The target is phosphoribosylpyrophosphate synthetase from Chitinophagaceae.

Target sequence: MKIYYTVKDAVCDLHEKGFTHDFQISGNDLLWVQQQCFVRTGDFSIKEYHQFRDRSEKGAGIIVFGVVALYHNVKGILIRHYSTKSFKTPPVLLKKMNDLINR

Starting minibinder: SLAAVEAAIDKDPEAAFKAIQALFEELEESEEEEEKKAKKIRKILRKIIKKLKKKGKISEKQAFVLLLYIDAYADGDDRDDLLDAIEEILKSQ

Computed backbone of the complex, before any changes:
């Protein structure tokens, strides 16, 4: 398992692996930013993810996801903040993260 | 009880899960206010996750995912999702 020191390094490595598009969470779906269309929950998978702890707030940080949109055969990056207080990881991402780490 | 969980962790994954489930259900039966009860449950579960990690029963990434599930539960998400995640991770060894 490769550990990245910064979000920027992880993004650069993912770009080199072909994760060149961008996604954003929209409810339980992803917005594919370049095409302005939605990818349904069942139509994407998480290939890898990397966490980066916020030095100023315990229990908070950033997760960088390498995502594959199955029907579009597109690889891209999803970046999410997490926190014990204000930002929570959507249930769909939790399930996909859990499935990935238990394979 | 917490002592039962500690003993079960050293036995096997099924015993550990059953003990955690039983403790979780005991804590949920408290007559405390729901938000105070959820906060207490979160605190206890976080201690258990740290113990599991220190004993090598779960990986660093598995512990992180469980901490996210615990936070989701404390925000009002279904407890069954959390318990299912705990069971799956303990049995994935």
């Amino acid at each position: 398992m490769k550990i990245y020191y910064t979000v920027k390094d992880a993004v650069c490595d993912l770009h080199e692996k072909g994760f060149t598009h961008d996604f954003q969470i929209s409810g339980n779906d992803l917005l594919w930013v370049q095409q302005q269309c939605f990818v349904r929950t069942g139509d994407f998978s998480i290939k890898e993810y990397h966490q980066f702890r916020d030095r100023s707030e315990k229990g908070a940080g950033i997760i960088v996801f390498g995502v594959v949109a199955l029907y579009h055969n597109v690889k891209g990056i999803l970046i999410r903040h997490y926190s014990t207080k204000s930002f929570k990881t959507p249930p769909v991402l939790l399930k996909k993260m859990n499935d990935l780490i238990n394979r | 009880s917490l002592a039962a969980v500690e003993a079960a962790i050293d036995k096997d994954p099924e015993a550990a899960f059953k003990a955690i489930q039983a403790l979780f259900e005991e804590l949920e039966e408290s007559e405390e206010e729901e938000e105070k009860k959820a906060k207490k449950i979160r605190k206890i579960l976080r201690k258990i996750i740290k113990k599991l990690k220190k004993k090598g029963k779960i990986s660093e990434k598995q512990a992180f995912v469980l901490l996210l599930y615990i936070d989701a539960y404390a925000d009002g998400d279904d407890r069954d999702d959390l318990l299912d995640a705990i069971e799956e991770i303990l049995k994935s060894q």

Every structure and binding outcome here comes from prediction rather than measurement.

## Trial 1: I89V

Following I89V, predicted binding to the target is reduced. Binder I89, on helix 5, rests against target N98. Valine is one carbon smaller and may cover that spot less well, but the variant cannot be placed reliably enough to tell. The starting design remains the baseline.

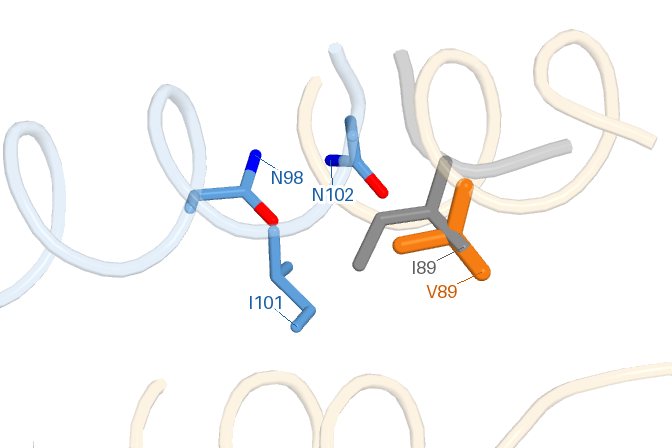
I89V near target N98, I101 and N102, with the old side chain gray, the new one orange and target residues blue. The close-ups each come from a single predicted structure, whose polar contacts are dashed; the text follows the consensus of the predictions, so the two can differ.

## Trial 2: A74E

A74E is predicted to be highly favorable for binding. The alanine, in a binder loop, has no consistent partner, whereas glutamate forms a salt bridge with target K88. That charge pairing probably outweighs the loss of a hydrogen bond from binder K61 to the backbone of target Y49. A74E joins the baseline.

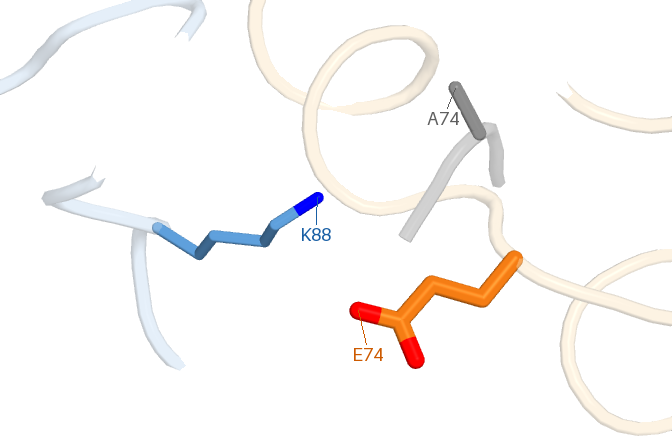
A74E beside target K88.

## Trial 3: D71Q

With D71Q, the binder is predicted to fall far short of the baseline. On helix 4, D71 touches target T84 and has a backbone hydrogen bond with target K88. Glutamine lies against T84 and K85 but lacks that bond. Binder L68 also trades target Y82 for F87, and binder K61 leaves target M1, so the longer side chain may unsettle the surrounding fit. The change is dropped.

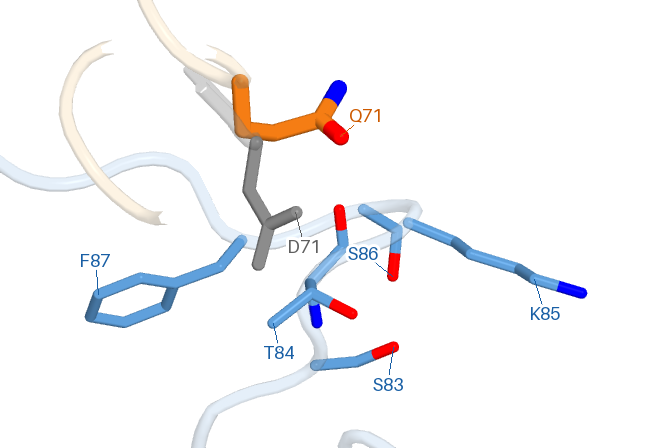
D71Q along target residues S83 to F87.

## Trial 4: D71Q and A72S

Following D71Q and A72S together, predicted binding is enhanced. Q71 again meets target T84 and K85, but now also hydrogen-bonds to the K85 backbone. Target T84 gains packing from binder L67 and a bond to its backbone from binder R46.

Since D71Q alone does poorly, A72S makes the difference in this pairing. Its own contacts don't explain why: alanine only grazes target K88 and L94, and serine merely adds a brush with target T89. The effect may be an indirect one on how helix 4 sits. Both changes are kept.

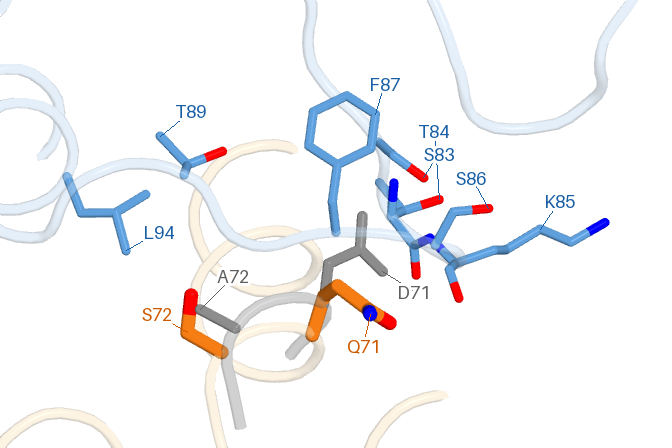
D71Q and A72S with target S83 to F87, T89 and L94.

## Trial 5: K61R and Q71N

K61R with Q71N is favorable for predicted binding. On helix 4, K61 only skims target M1 and I101, while arginine settles against M1 and Y49 and bonds to the Y49 backbone. N71 still touches target T84 and K85, and hydrogen-bonds to the backbone of S83, K85, S86 and F87. The shorter amide seems well matched to this loop's exposed main chain, though either change could supply the gain. Both enter the baseline.

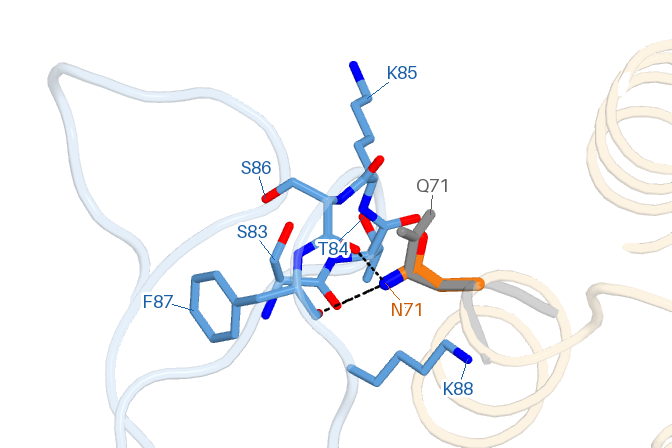
Q71N beside target residues S83 to K88.

## Trial 6: F64L and N71Y

Carrying F64L and N71Y, the binder is expected to underperform the baseline by a wide margin. F64, on helix 4, spans target Q51, I63, Y82, T84 and M97. Leucine offers less surface there, and tyrosine is unlikely to reproduce the backbone bonds of N71. With no dependable model of the complex, both explanations stay tentative. Neither change is kept.

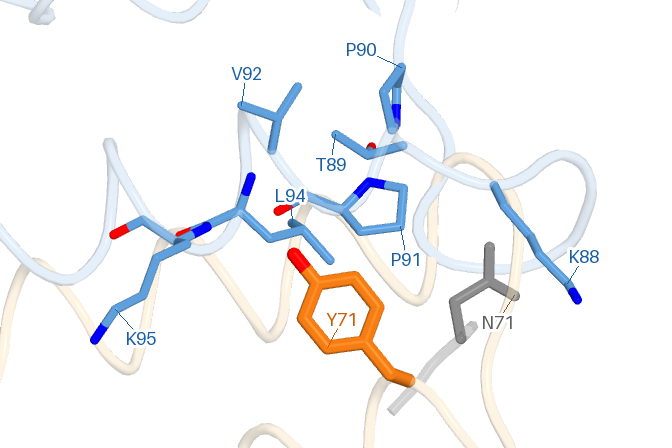
N71Y laid onto the earlier design's pose, near target K88 to V92, L94 and K95.

## Trial 7: I89L

After I89L, modelled binding is weaker. The side chain moves from target N98 to I101. Binder E88 gains contact with target N102, but binder Q62 loses its hydrogen bond to that residue and binder S92 its packing there. Binder Y69 also loses its bond to the target K95 backbone. Moving the side-chain branch apparently disturbs a polar network, and I89 stays.

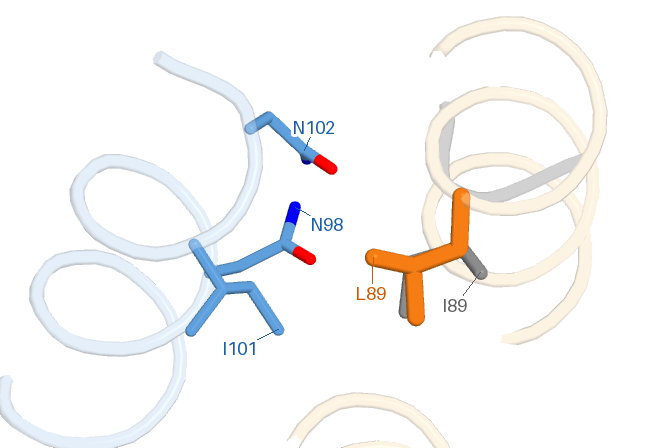
I89L with target N98, I101 and N102.

## Trial 8: I89T

I89T is computed to favor binding. Where isoleucine simply leans on target N98, threonine hydrogen-bonds to both N98 and N102. Valine has nearly the same shape and fares worse, which points to the hydroxyl as the useful feature opposite these amides. The baseline takes on I89T.

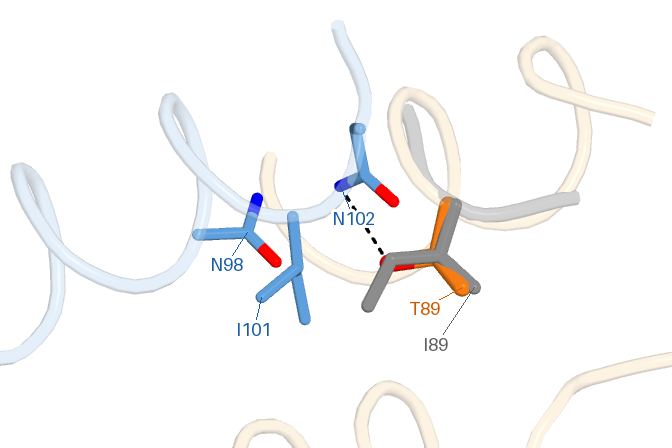
I89T facing target N98, I101 and N102.

## Trial 9: E74A

With E74A, the binder greatly underperforms the baseline in the prediction. The reversion removes a side chain that both lies along target K88 and pairs with its charge, and no trustworthy placement emerges. This agrees with trial 2 on the likely value of the salt bridge, and E74 stays.

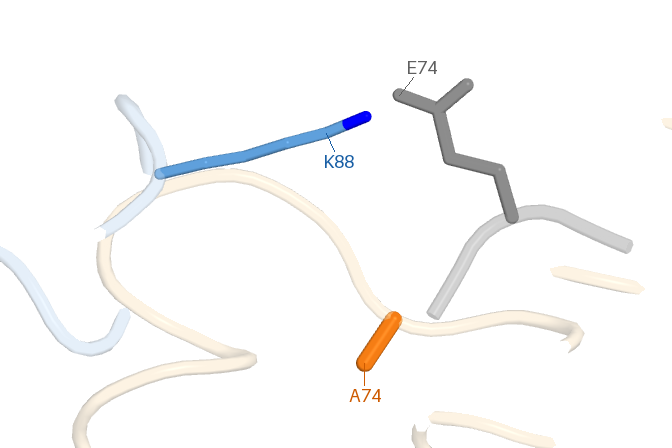
E74A laid onto the earlier design's pose, beside target K88.

## Trial 10: Q62P and F64M

Following Q62P and F64M, predicted binding drops sharply. P62 still touches target I101 but loses the glutamine's hydrogen bond to N102, and proline may strain helix 4. Of the broad target patch under F64, methionine retains only Q51. Bonds from binder Y69 to target K95 and from binder T89 to target N98 also disappear. Either change could be responsible, and both are discarded.

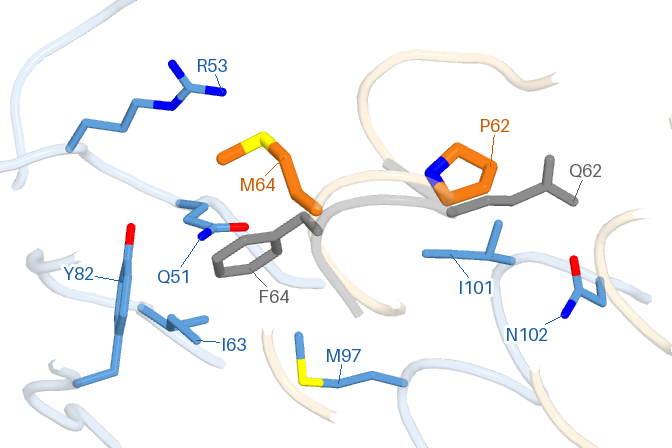
Q62P and F64M with target Q51, I63, Y82, M97, I101 and N102.

## Trial 11: R61A and L68I

R61A with L68I is predicted to be very unfavorable. Alanine lacks the reach of R61 toward target M1, Y49 and I101. Binder L68 nestles among target Y82, T84, L94 and M97, where isoleucine, branched closer to the backbone, may fit poorly. The modelled arrangement is too uncertain to check either idea, and the baseline stands.

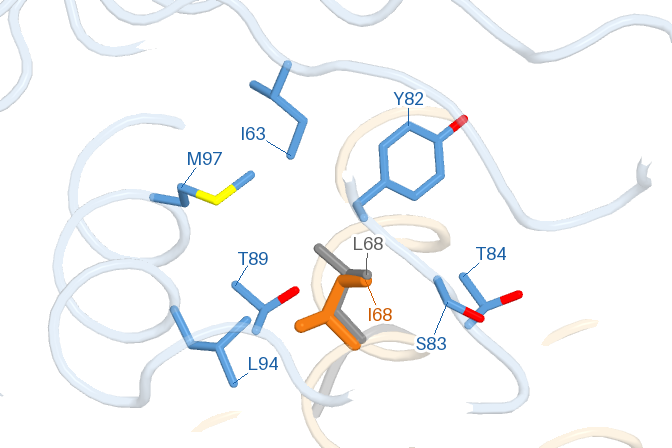
L68I laid onto the earlier design's pose, among target residues including Y82, T84, L94 and M97.

## Trial 12: E60D and R61Y

Given E60D and R61Y, the binder is predicted to trail far behind the baseline. On helix 4, E60 forms a salt bridge with target R53, and R61 bonds to the target Y49 backbone. Both links vanish as the binder docks differently, with D60 on target L94 and Y61 against target Y82, S86 and T89, bonded to the S83 backbone. These new contacts evidently don't compensate, and neither change is kept.

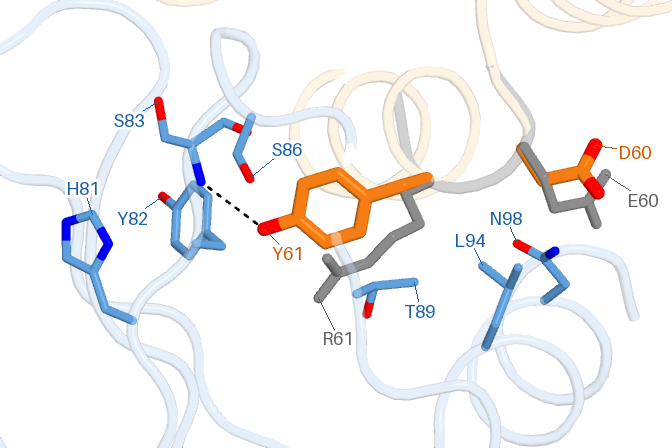
E60D and R61Y near target Y82, S83, S86, T89 and L94, with the old binder laid onto the new pose.

## Trial 13: Q62T and Y69W

After Q62T and Y69W, computed binding is much reduced. Y69, on helix 4, lies against target L94 and N98 and bonds to the backbone of L94 and K95. Tryptophan, bulkier and lacking the hydroxyl, ends up by target G59, A60, Y82 and T84 as the binder shifts. T62 holds neither of the glutamine's target partners, I101 and N102, and binder T89 loses its bonds to target N98 and N102. The pair is dropped.

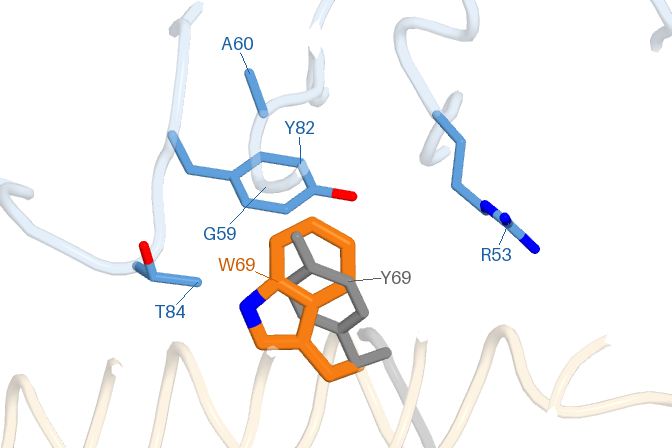
Y69W near target R53, G59, A60, Y82 and T84, with the old binder laid onto the new pose.

## Trial 14: R61K and N71F

R61K plus N71F is strongly unfavorable for modelled binding. The binder sits differently, with K61 touching only target I101 and F71 against target G61 and Y82. A phenyl ring cannot replace the asparagine's hydrogen bonds to the target loop, a plausible cause, although losing the arginine may contribute. The baseline is unchanged.

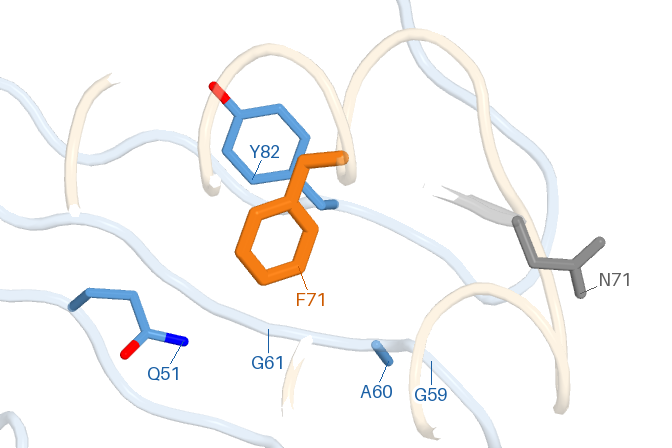
N71F near target Q51, G59 to G61 and Y82, with the old binder laid onto the new pose.

## Trial 15: S72A and E74A

With S72A and E74A, the binder is expected to do far worse than the baseline. It adopts another orientation, where A74 has no lasting partner and position 72 brushes target Q51 and R53 instead of K88, T89 and L94. E74A alone is already very costly, so this says little about S72A. Neither reversion is kept.

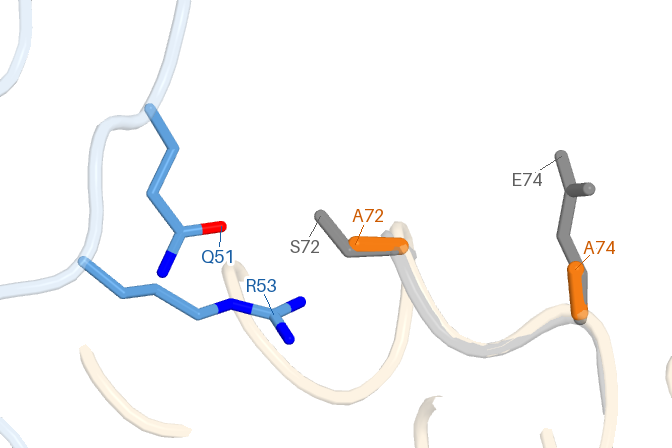
S72A and E74A with target Q51 and R53, the old binder laid onto the new pose.

## Trial 16: L68I and Y69R

Following L68I and Y69R, predicted binding falls steeply. Both original residues press on target L94, with L68 also reaching M97 and Y69 reaching N98. Reshaping the leucine and swapping a ring for a flexible, charged chain may break up that packing, but there is no reliable docking to confirm it. The baseline holds.

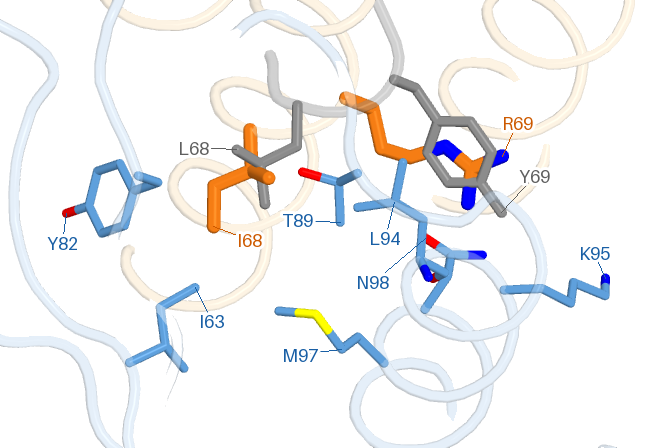
L68I and Y69R among target residues including Y82, L94, K95, M97 and N98.

## Trial 17: F64L and Y69L

F64L with Y69L is predicted to be highly unfavorable. The binder rearranges on the target: L64 leaves the patch around target I63 and Y82 for F87, L94, M97, N98 and I101, while L69 leaves the target helix for G59. The aromatic side chains may help set the binder's orientation, though their separate roles are unresolved. Both changes are dropped.

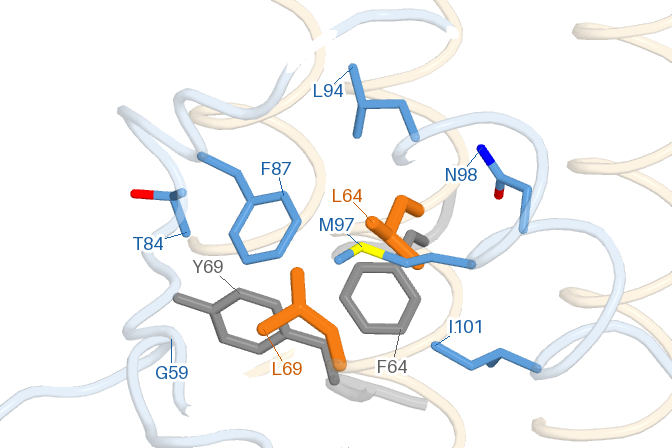
F64L and Y69L near target G59, F87, L94, M97, N98 and I101, with the old binder laid onto the new pose.

## What the predictions favor

The best design comes from trial 8. It carries K61R, D71N, A72S, A74E and I89T, has a confidently modelled interface, and is predicted to bind far better than the start.

Final sequence: SLAAVEAAIDKDPEAAFKAIQALFEELEESEEEEEKKAKKIRKILRKIIKKLKKKGKISERQAFVLLLYINSYEDGDDRDDLLDAIEETLKSQ

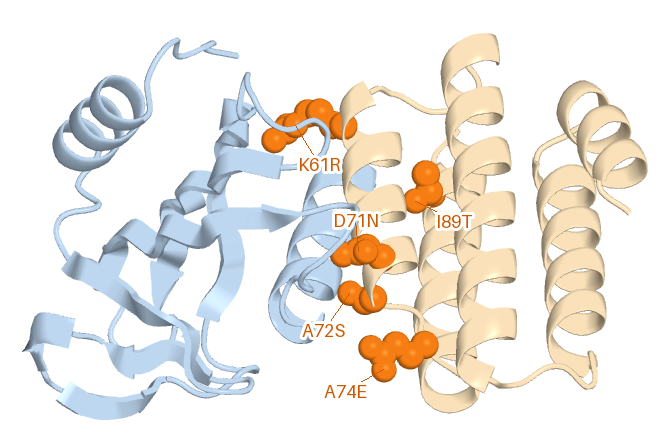
The final complex, with the target pale blue, the binder pale orange and side chains that differ from the start as orange spheres.

The predictions favor a hydrophobic center on binder helix 4, where F64, V65, L68 and Y69 cover target I63, Y82, L94, M97 and N98. Aromatics at 64 and 69 and leucine at 68 look worth preserving, though these positions are only ever changed in pairs of substitutions.

Around that center, they favor polar side chains of suitable reach. The clearest cases are glutamate at binder 74, opposite target K88, and a small hydroxyl-bearing residue at binder 89, opposite target N98 and N102. Paired changes also support a short amide at 71 for the target loop's backbone, serine at 72, and arginine at 61 for target Y49. Binder E60 adds a salt bridge to target R53, while binder Q62 and S92 bond to target N102.

They disfavor removing the acid at 74, placing valine or leucine at 89, and using glutamine at 71 while 72 is still alanine. Combinations that put a ring at 71 or replace F64, L68 or Y69 are also best avoided, as every one tried is predicted to bind much more weakly.